Fitting a small helical binder to a histidine kinase

A phenylalanine stands out on the helical face of our target, a histidine kinase sequence from Thermoclostridium stercorarium. It lies toward one end of a long strip of leucines and valines, edged with lysines and glutamates. The structures and outcomes described here all came from computer prediction, and none was measured at the bench.

Target: MSSQSRLIQQKQSEQAYKRLMTSLSHDVKTPLASLVGYLEAVESKMVTGAEKEEYIRVAMEKAHHLKDFVTALFEWVKLDAGEQYFSF

Starting binder: MSAVEEAKRIFREAKASARRAARRAGGGSKREKHRAPREQVQTFVEALDDVLELLDDGDDDGDDDDIVELLTLIVDIALEILSLIVALV

Predicted complex (target, then binder):
Amino acid sequence: MSSQSRLIQQKQSEQAYKRLMTSLSHDVKTPLASLVGYLEAVESKMVTGAEKEEYIRVAMEKAHHLKDFVTALFEWVKLDAGEQYFSF
Amino acid sequence: MSAVEEAKRIFREAKASARRAARRAGGGSKREKHRAPREQVQTFVEALDDVLELLDDGDDDGDDDDIVELLTLIVDIALEILSLIVALV
Repeated sequence: MSSQSRLIQQKQSEQAYKRLMTSLSHDVKTPLASLVGYLEAVESKMVTGAEKEEYIRVAMEKAHHLKDFVTALFEWVKLDAGEQYFSF
Repeated sequence: MSAVEEAKRIFREAKASARRAARRAGGGSKREKHRAPREQVQTFVEALDDVLELLDDGDDDGDDDDIVELLTLIVDIALEILSLIVALV
């Protein structure tokens, strides 16, 4: 059992995970769960050789998509919390 | 210093910076309280960018195990960002 899988599960504790999913759309859940799934498969040695390298390549792509999503969400939150915009 | 060790340093420093921002908010005005969560998210977004850059550089010469560790750190940083964004909403 890999420490990385356990750490991810610990940080996604059921309470924190439920709050994140309640406040965010399914659009966050799918790329995050997909990325974690690829990493868990590699860490548990379910895949090896060329299949392992393909999984790592896919996980790298999903990490970039995850970064794009969280930065876009942050930009949206900055606009919604626009105290600068309303100045008063 | 390996890419993994550098990424771990980046994340540790981002956490320390976020704690400093939170302490400023705890003693501050309403304006300062709204600014601190944004600063915390920005700190982790910058850390995420830095670690992704290390991942991209390491792909050419990196060990598969090191790449997996970098990806795990990226997930950890993204979870911090998401947790802070939820707190803002």

That phenylalanine is the target's F74. The 89-residue binder began with two helices against the site. Helix 2 ran past the target's F74, K67, H64 and M60, while helix 3 laid mostly hydrophobic side chains along the strip. At each step, a script made one or more mutations in the best binder so far, which we call the template.

Step 1. With I67→L, L71→K, L82→Y and V86→L, all in helix 3, predicted affinity sank far below the template's. The variant had no reliable docking position. Binder L71 had nestled among the target's L39, A59 and M60, so a lysine there may have brought charge into an oily patch, although the other mutations could have contributed. The template stayed.

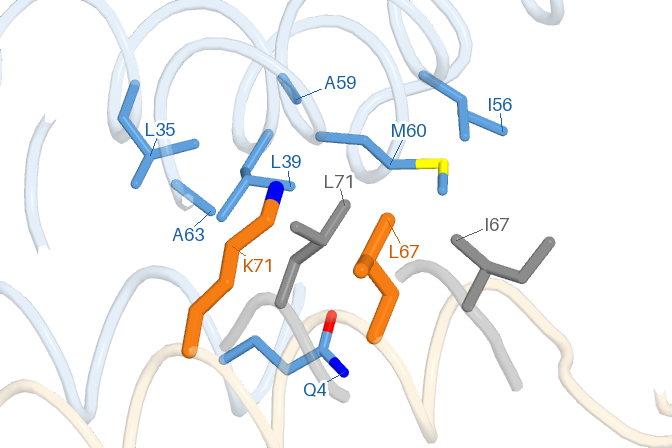
L71→K and I67→L overlaid on the template's pose near target L39, I56, A59 and M60, with old side chains gray, new ones orange and target residues blue. In every panel, a dashed line is a polar contact in that particular model; a bond that most other predictions lack is treated as absent in the text.

Step 2. For the L79→K variant, predicted binding improved. The helix 3 leucine had only grazed the target's K11 and L32, whereas the lysine rested against L32. Binder V75 also picked up the target's L32 and V36. Lysine can pack with its carbon stem while leaving its charge in water, which may suit the edge of a hydrophobic strip. This became the template.

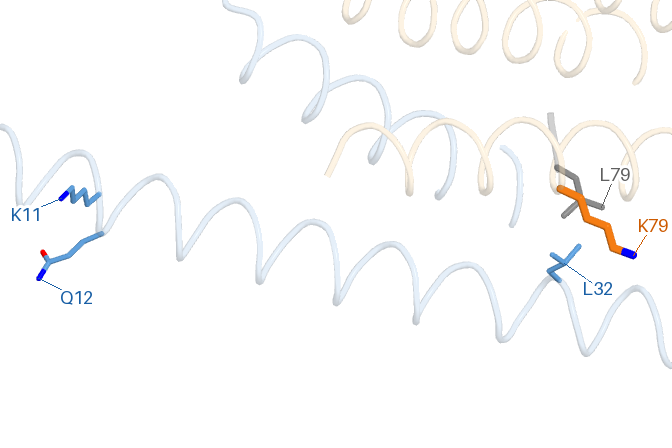
L79→K beside target K11, Q12 and L32.

Step 3. Combining D49→P, L52→Q, D64→V and V68→P gave a variant predicted to bind far worse than the template. No convincing complex emerged. The mutations removed binder D49's salt bridge to target K67 and replaced the leucine lying across target A63, H64 and K67. They also put a proline into each contacting helix, plausibly disrupting both. None was kept.

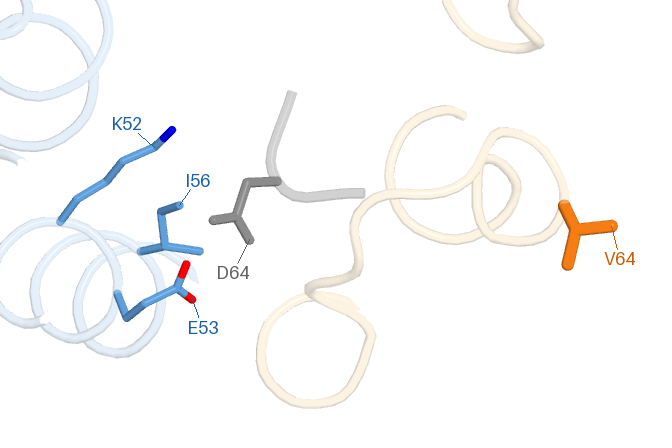
D64→V overlaid on the template's pose near target K52, E53 and I56.

Step 4. Introduced alone into helix 2, H34→R produced a large loss in predicted binding. The histidine had made no consistent contact with the target, yet the arginine variant could not be placed with confidence. The contacts offered no explanation, and the template kept its histidine.

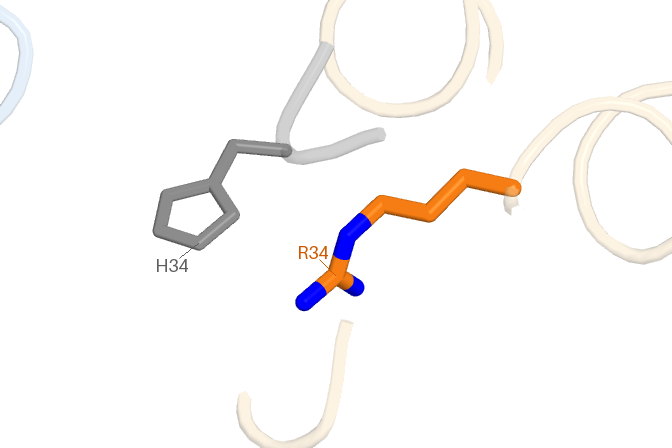
H34→R overlaid on the template's pose, with no target residue near enough to draw.

Step 5. Against the L71→I variant, the template was predicted to be much the better binder. The helix 3 leucine had fitted against the target's L39, A59 and M60, and with isoleucine the docking became uncertain. The two are equally large and similarly oily, but isoleucine branches next to the backbone, so this spot probably selects for shape too. Leucine stayed.

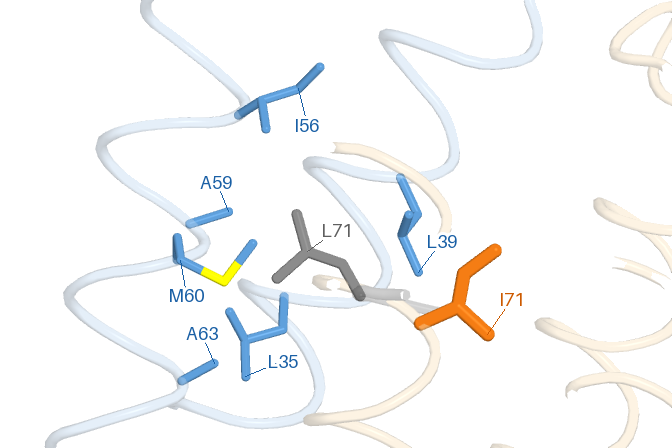
L71→I among target L35, L39, I56, A59, M60 and A63.

Step 6. Taken together, H34→R, T72→L, V75→A and V86→Q were beneficial for predicted binding. In helix 3, L72 settled onto target L39, which threonine had only brushed, and Q86 reached target S25, where valine had lacked a steady partner. A75 largely gave up valine's hold on target L32, L35 and V36. R34 still had no stable contact, but was tolerated in this company. The extra hydrophobic packing at binder position 72 may have helped, though no mutation could be credited alone. All four entered the template.

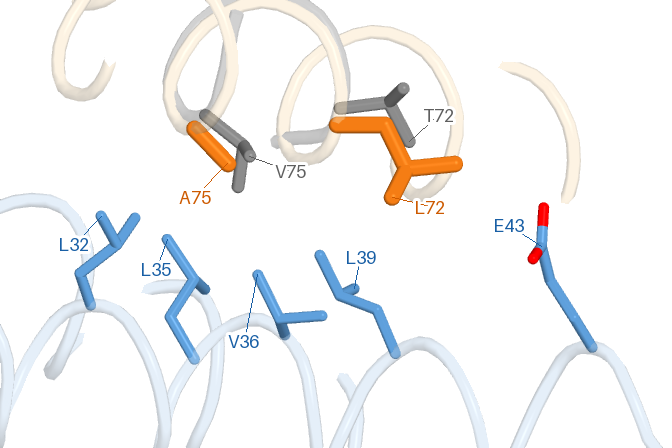
V75→A and T72→L facing target L32, L35, V36, L39 and E43.

Step 7. The L82→A variant's predicted affinity stayed about level with the template's. Both leucine and alanine touched the target's V28 from helix 3, suggesting that a small side chain was enough to maintain this contact. With nothing gained, the template kept L82.

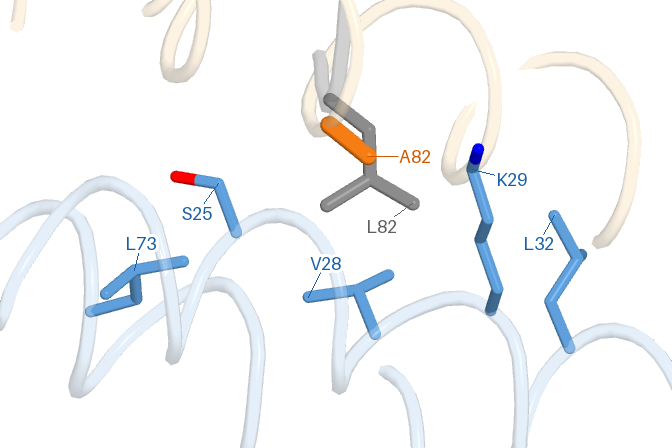
L82→A near target S25, V28, K29, L32 and L73.

Step 8. With L52→D in helix 2, predicted binding deteriorated. Leucine had covered the target's A63, H64 and K67, while aspartate made a hydrogen bond to H64 instead. Contacts shifted along the helix: binder F44 met target L66, for instance, but binder D49 lost its salt bridge to target K67. The new hydrogen bond apparently could not repay the lost packing and charge pairing. The mutation was dropped.

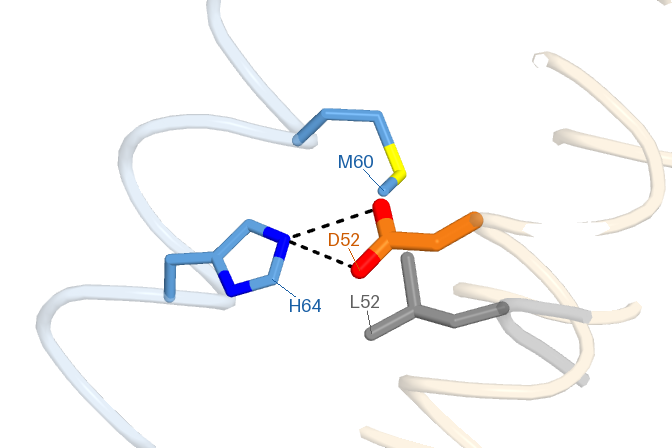
L52→D near target M60 and H64, with the old binder overlaid on the new pose.

Step 9. The variant carrying R31→K, Q42→V, I67→V and K79→A was predicted to bind worse than the template. Binder position 31 still lacked a steady partner, position 42 still met target F74, and position 67 still skimmed target I56 and M60. The clearest change was that A79 hardly reached target L32. Losing the lysine's stem was a plausible cause, though it was not tested alone. The template stood.

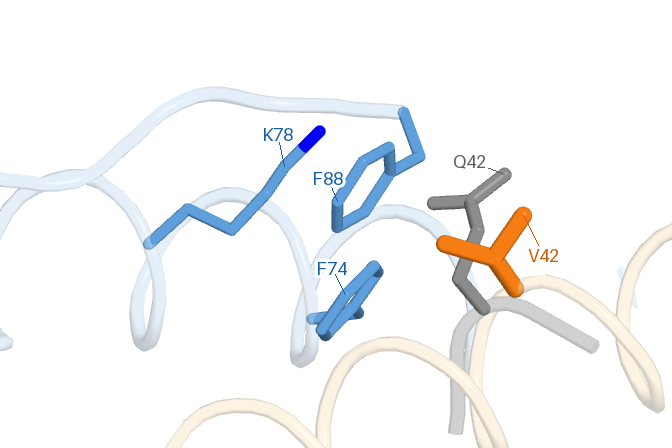
Q42→V beside target F74, K78 and F88.

Step 10. V41→G produced a gain in predicted binding. This helix 2 valine had leaned on the target's F74, and glycine scarcely touched it. Binder R38 moved from target A81 to K78, binder Q42 traded target F74 for a hydrogen bond to K78, and binder V45 met target T71. Glycine usually destabilizes helices, but removing bulk here may have let this one sit more favorably. G41 was carried forward.

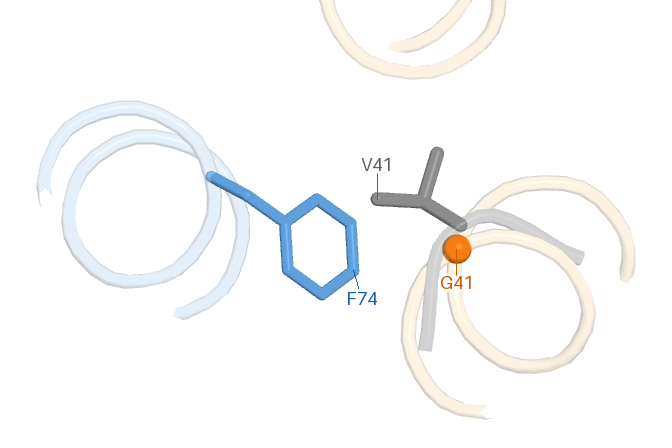
V41→G next to target F74.

Step 11. Set against a variant with R31→V, L48→A, D49→S and L71→E, the template remained the far better predicted binder. The variant found no dependable pose. Binder R31 had by now been resting on target Y85, while L48 and D49 had held target K67 by packing and charge. All were replaced, and an acid took leucine's place facing target L39, A59 and M60. Any of these changes could have hurt, and none was kept.

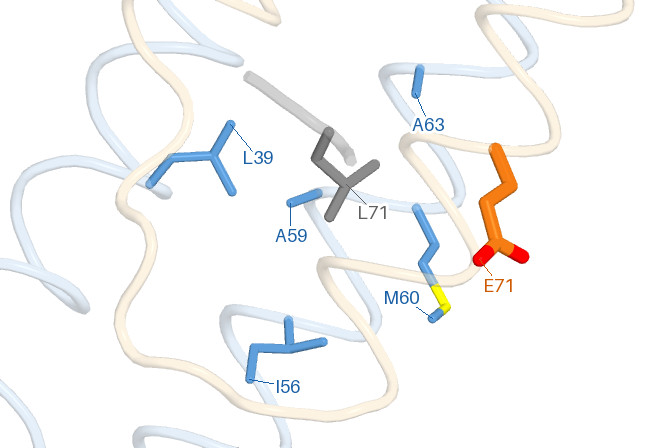
L71→E overlaid on the template's pose near target L39, I56, A59, M60 and A63.

Step 12. As a group, L55→Y, L72→F, K79→L and L82→I were strongly detrimental to predicted binding. The complex still formed, with Y55 on target M60 and L79 on target L32. F72 spread beyond target L39 to E40 and E43, while I82 kept target V28 but exchanged S25 and K29 for V70. Binder V68 shifted from target E43 to V42. An aromatic ring beside glutamates may have been a poor match, but the contacts did not clearly account for so large a loss. The template was unchanged.

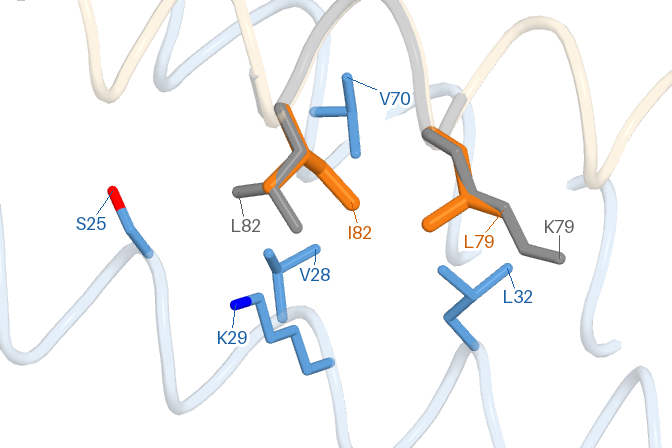
L82→I and K79→L near target S25, V28, K29, L32 and V70.

Step 13. With A75→R, predicted affinity fell far below the template's. The helix 3 alanine had sat just within reach of the target's L32, L35 and V36, and the arginine variant lacked a credible binding position. A long, charged side chain probably found neither room nor a partner in this greasy stretch, where valine had also fitted. Alanine remained.

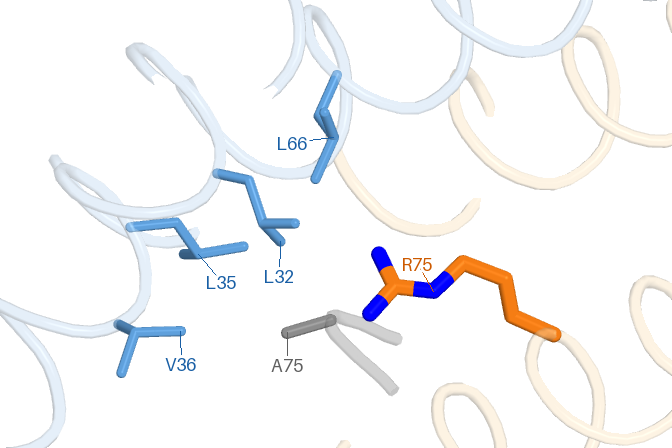
A75→R overlaid on the template's pose near target L32, L35, V36 and L66.

Step 14. For L72→V, predicted binding deteriorated sharply. Leucine had reached from helix 3 to the target's L39, and the valine variant no longer docked convincingly. Valine is short and branched near the backbone, like the original threonine, so it may have lacked the reach. The template kept L72.

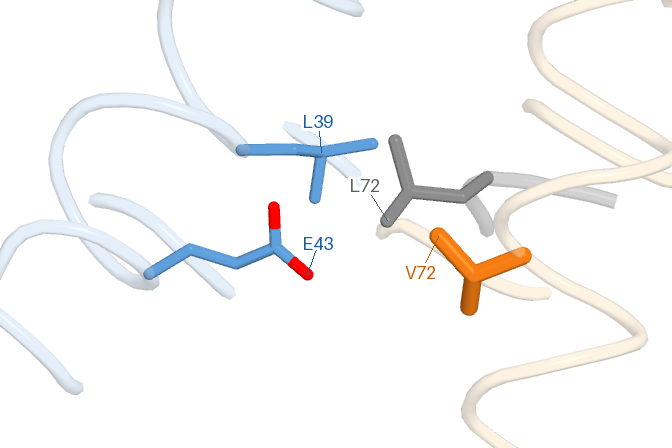
L72→V overlaid on the template's pose beside target L39 and E43.

Step 15. R38→Q, L48→S, L52→A and I67→V together gave a variant predicted to bind far worse than the template. Its placement was uncertain. Binder R38 had lain against target K78, I67 against target M60, and the two helix 2 leucines against target K67, with L52 also covering target H64. Shrinking all four probably removed too much packing, and the set was discarded.

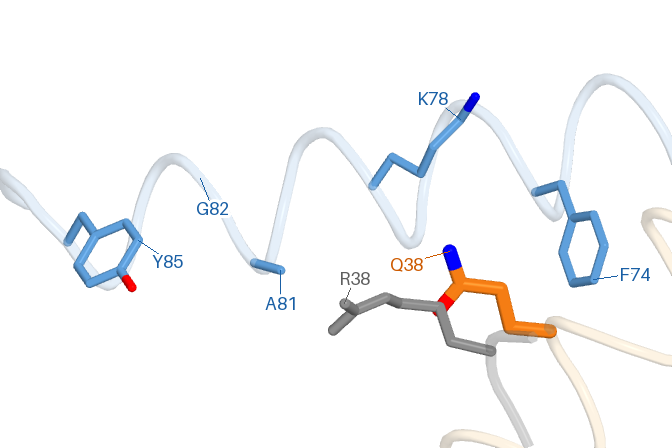
R38→Q near target F74, K78, A81 and Y85.

Step 16. Introducing R38→L, I67→A, A78→F and V89→A produced a gain in predicted binding. In helix 3, A78 had touched only target L66, whereas F78 spanned the target's L32, L35, A63, L66 and K67. L38 added target V77 to the K78 contact and removed a positive charge beside that lysine. Both new alanines made only light contact.

Elsewhere, binder R34 met target Y17 and formed a salt bridge with target D80. Binder D65 took over from D64 in pairing with target K52, while binder Q42 lost its hydrogen bond and V68 left target E43. The ring filling a hydrophobic hollow was an appealing explanation, but it was never tested alone. All four mutations joined the template.

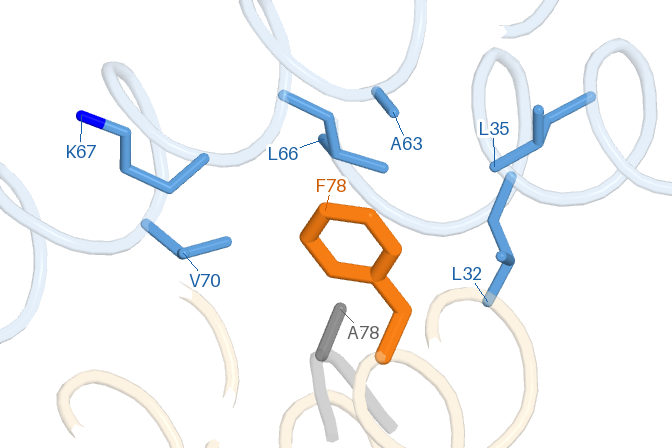
A78→F among target L32, L35, A63, L66, K67 and V70.

Step 17. The D65→E variant roughly matched the template as a predicted binder. Either acid formed a salt bridge from helix 3 to the target's K52, so the extra length seemed to matter little opposite a flexible lysine. D65 stayed.

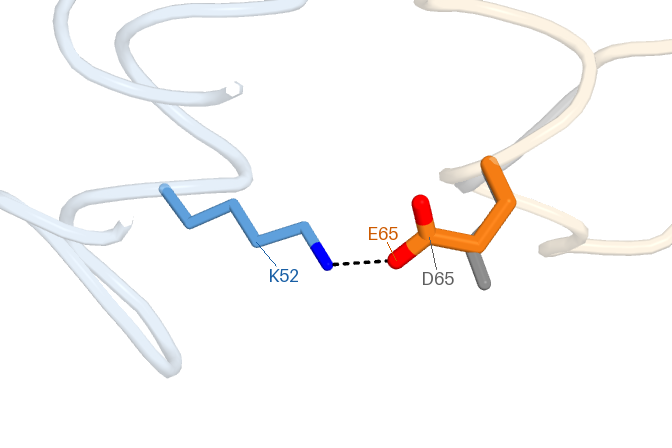
D65→E paired with target K52.

Step 18. The combination of V45→A, L82→Q, I85→F and A89→L was highly detrimental to predicted binding. No trustworthy pose remained. Binder V45 had touched target T71 and F74, L82 had covered target S25, V28 and K29, and I85 had fitted against target S25, L73 and F74. The terminal A89 had made only glancing contacts. Lost packing or crowding by the new ring might have been responsible. The template was retained.

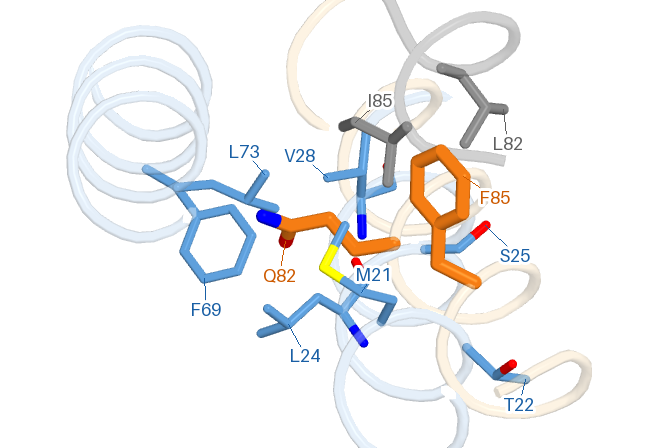
I85→F and L82→Q overlaid on the template's pose near target M21, S25, V28 and L73.

Step 19. With R31→Q, predicted affinity stayed about level with the template's. The helix 2 arginine had rested on target Y85, while glutamine touched target A81 and hydrogen-bonded to its backbone. This looked like an even trade at the rim of the site, and R31 was kept.

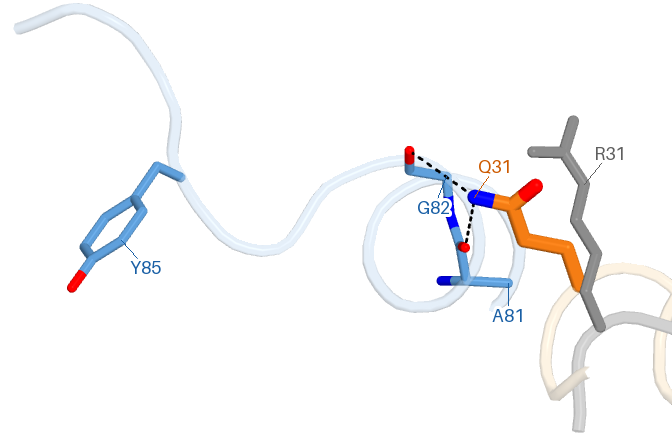
R31→Q near target A81, G82 and Y85.

The best design overall came from step 16. It had a confidently modelled interface and was predicted to bind far better than the start. It carried H34→R, R38→L, V41→G, I67→A, T72→L, V75→A, A78→F, L79→K, V86→Q and V89→A.

Final binder: MSAVEEAKRIFREAKASARRAARRAGGGSKREKRRAPLEQGQTFVEALDDVLELLDDGDDDGDDDDAVELLLLIADIFKEILSLIQALA

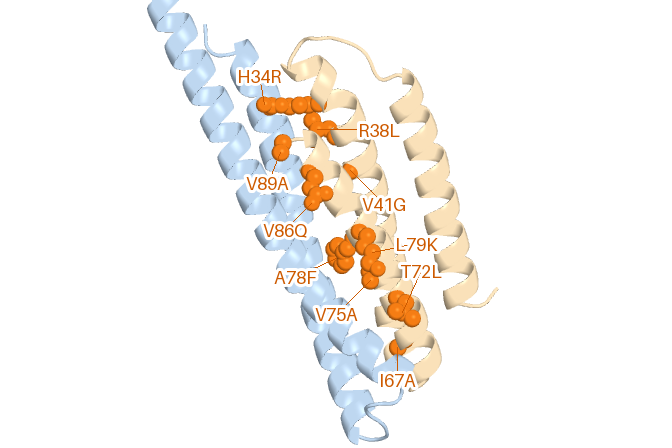
The whole final complex, with the target pale blue, the binder pale orange and side chains that differ from the start as orange spheres.

What does this target want? The predictions favor a well-fitted hydrophobic face on helix 3. Its clearest requirements were leucine at binder position 71, against target L39, A59 and M60, and leucine at 72, also on target L39. The best design added phenylalanine at 78, a small residue at 75 and lysine at the edge at 79. Binder I81, I85 and L88 continued the packing around target F74, though none was probed alone.

On helix 2, the predictions favor leucine at 52 against target H64 and K67, and glycine over valine at 41. Binder L38, V45 and L48 supplied further packing. Polar pairs bordered the interface, linking binder R34, D49, D56 and D65 to target D80, K67, H64 and K52 respectively. There was some freedom at binder positions 31, 65 and 82, where glutamine, glutamate and alanine, in that order, made little difference.

The predictions argue against charge facing the oily strip, as with arginine at binder position 75, and against trading L52's packing for an aspartate's hydrogen bond. Prolines in the contacting helices also look risky, although they were only tried alongside other mutations. Even mild swaps deserve care, since isoleucine at 71 and valine at 72 each caused a large loss in predicted binding.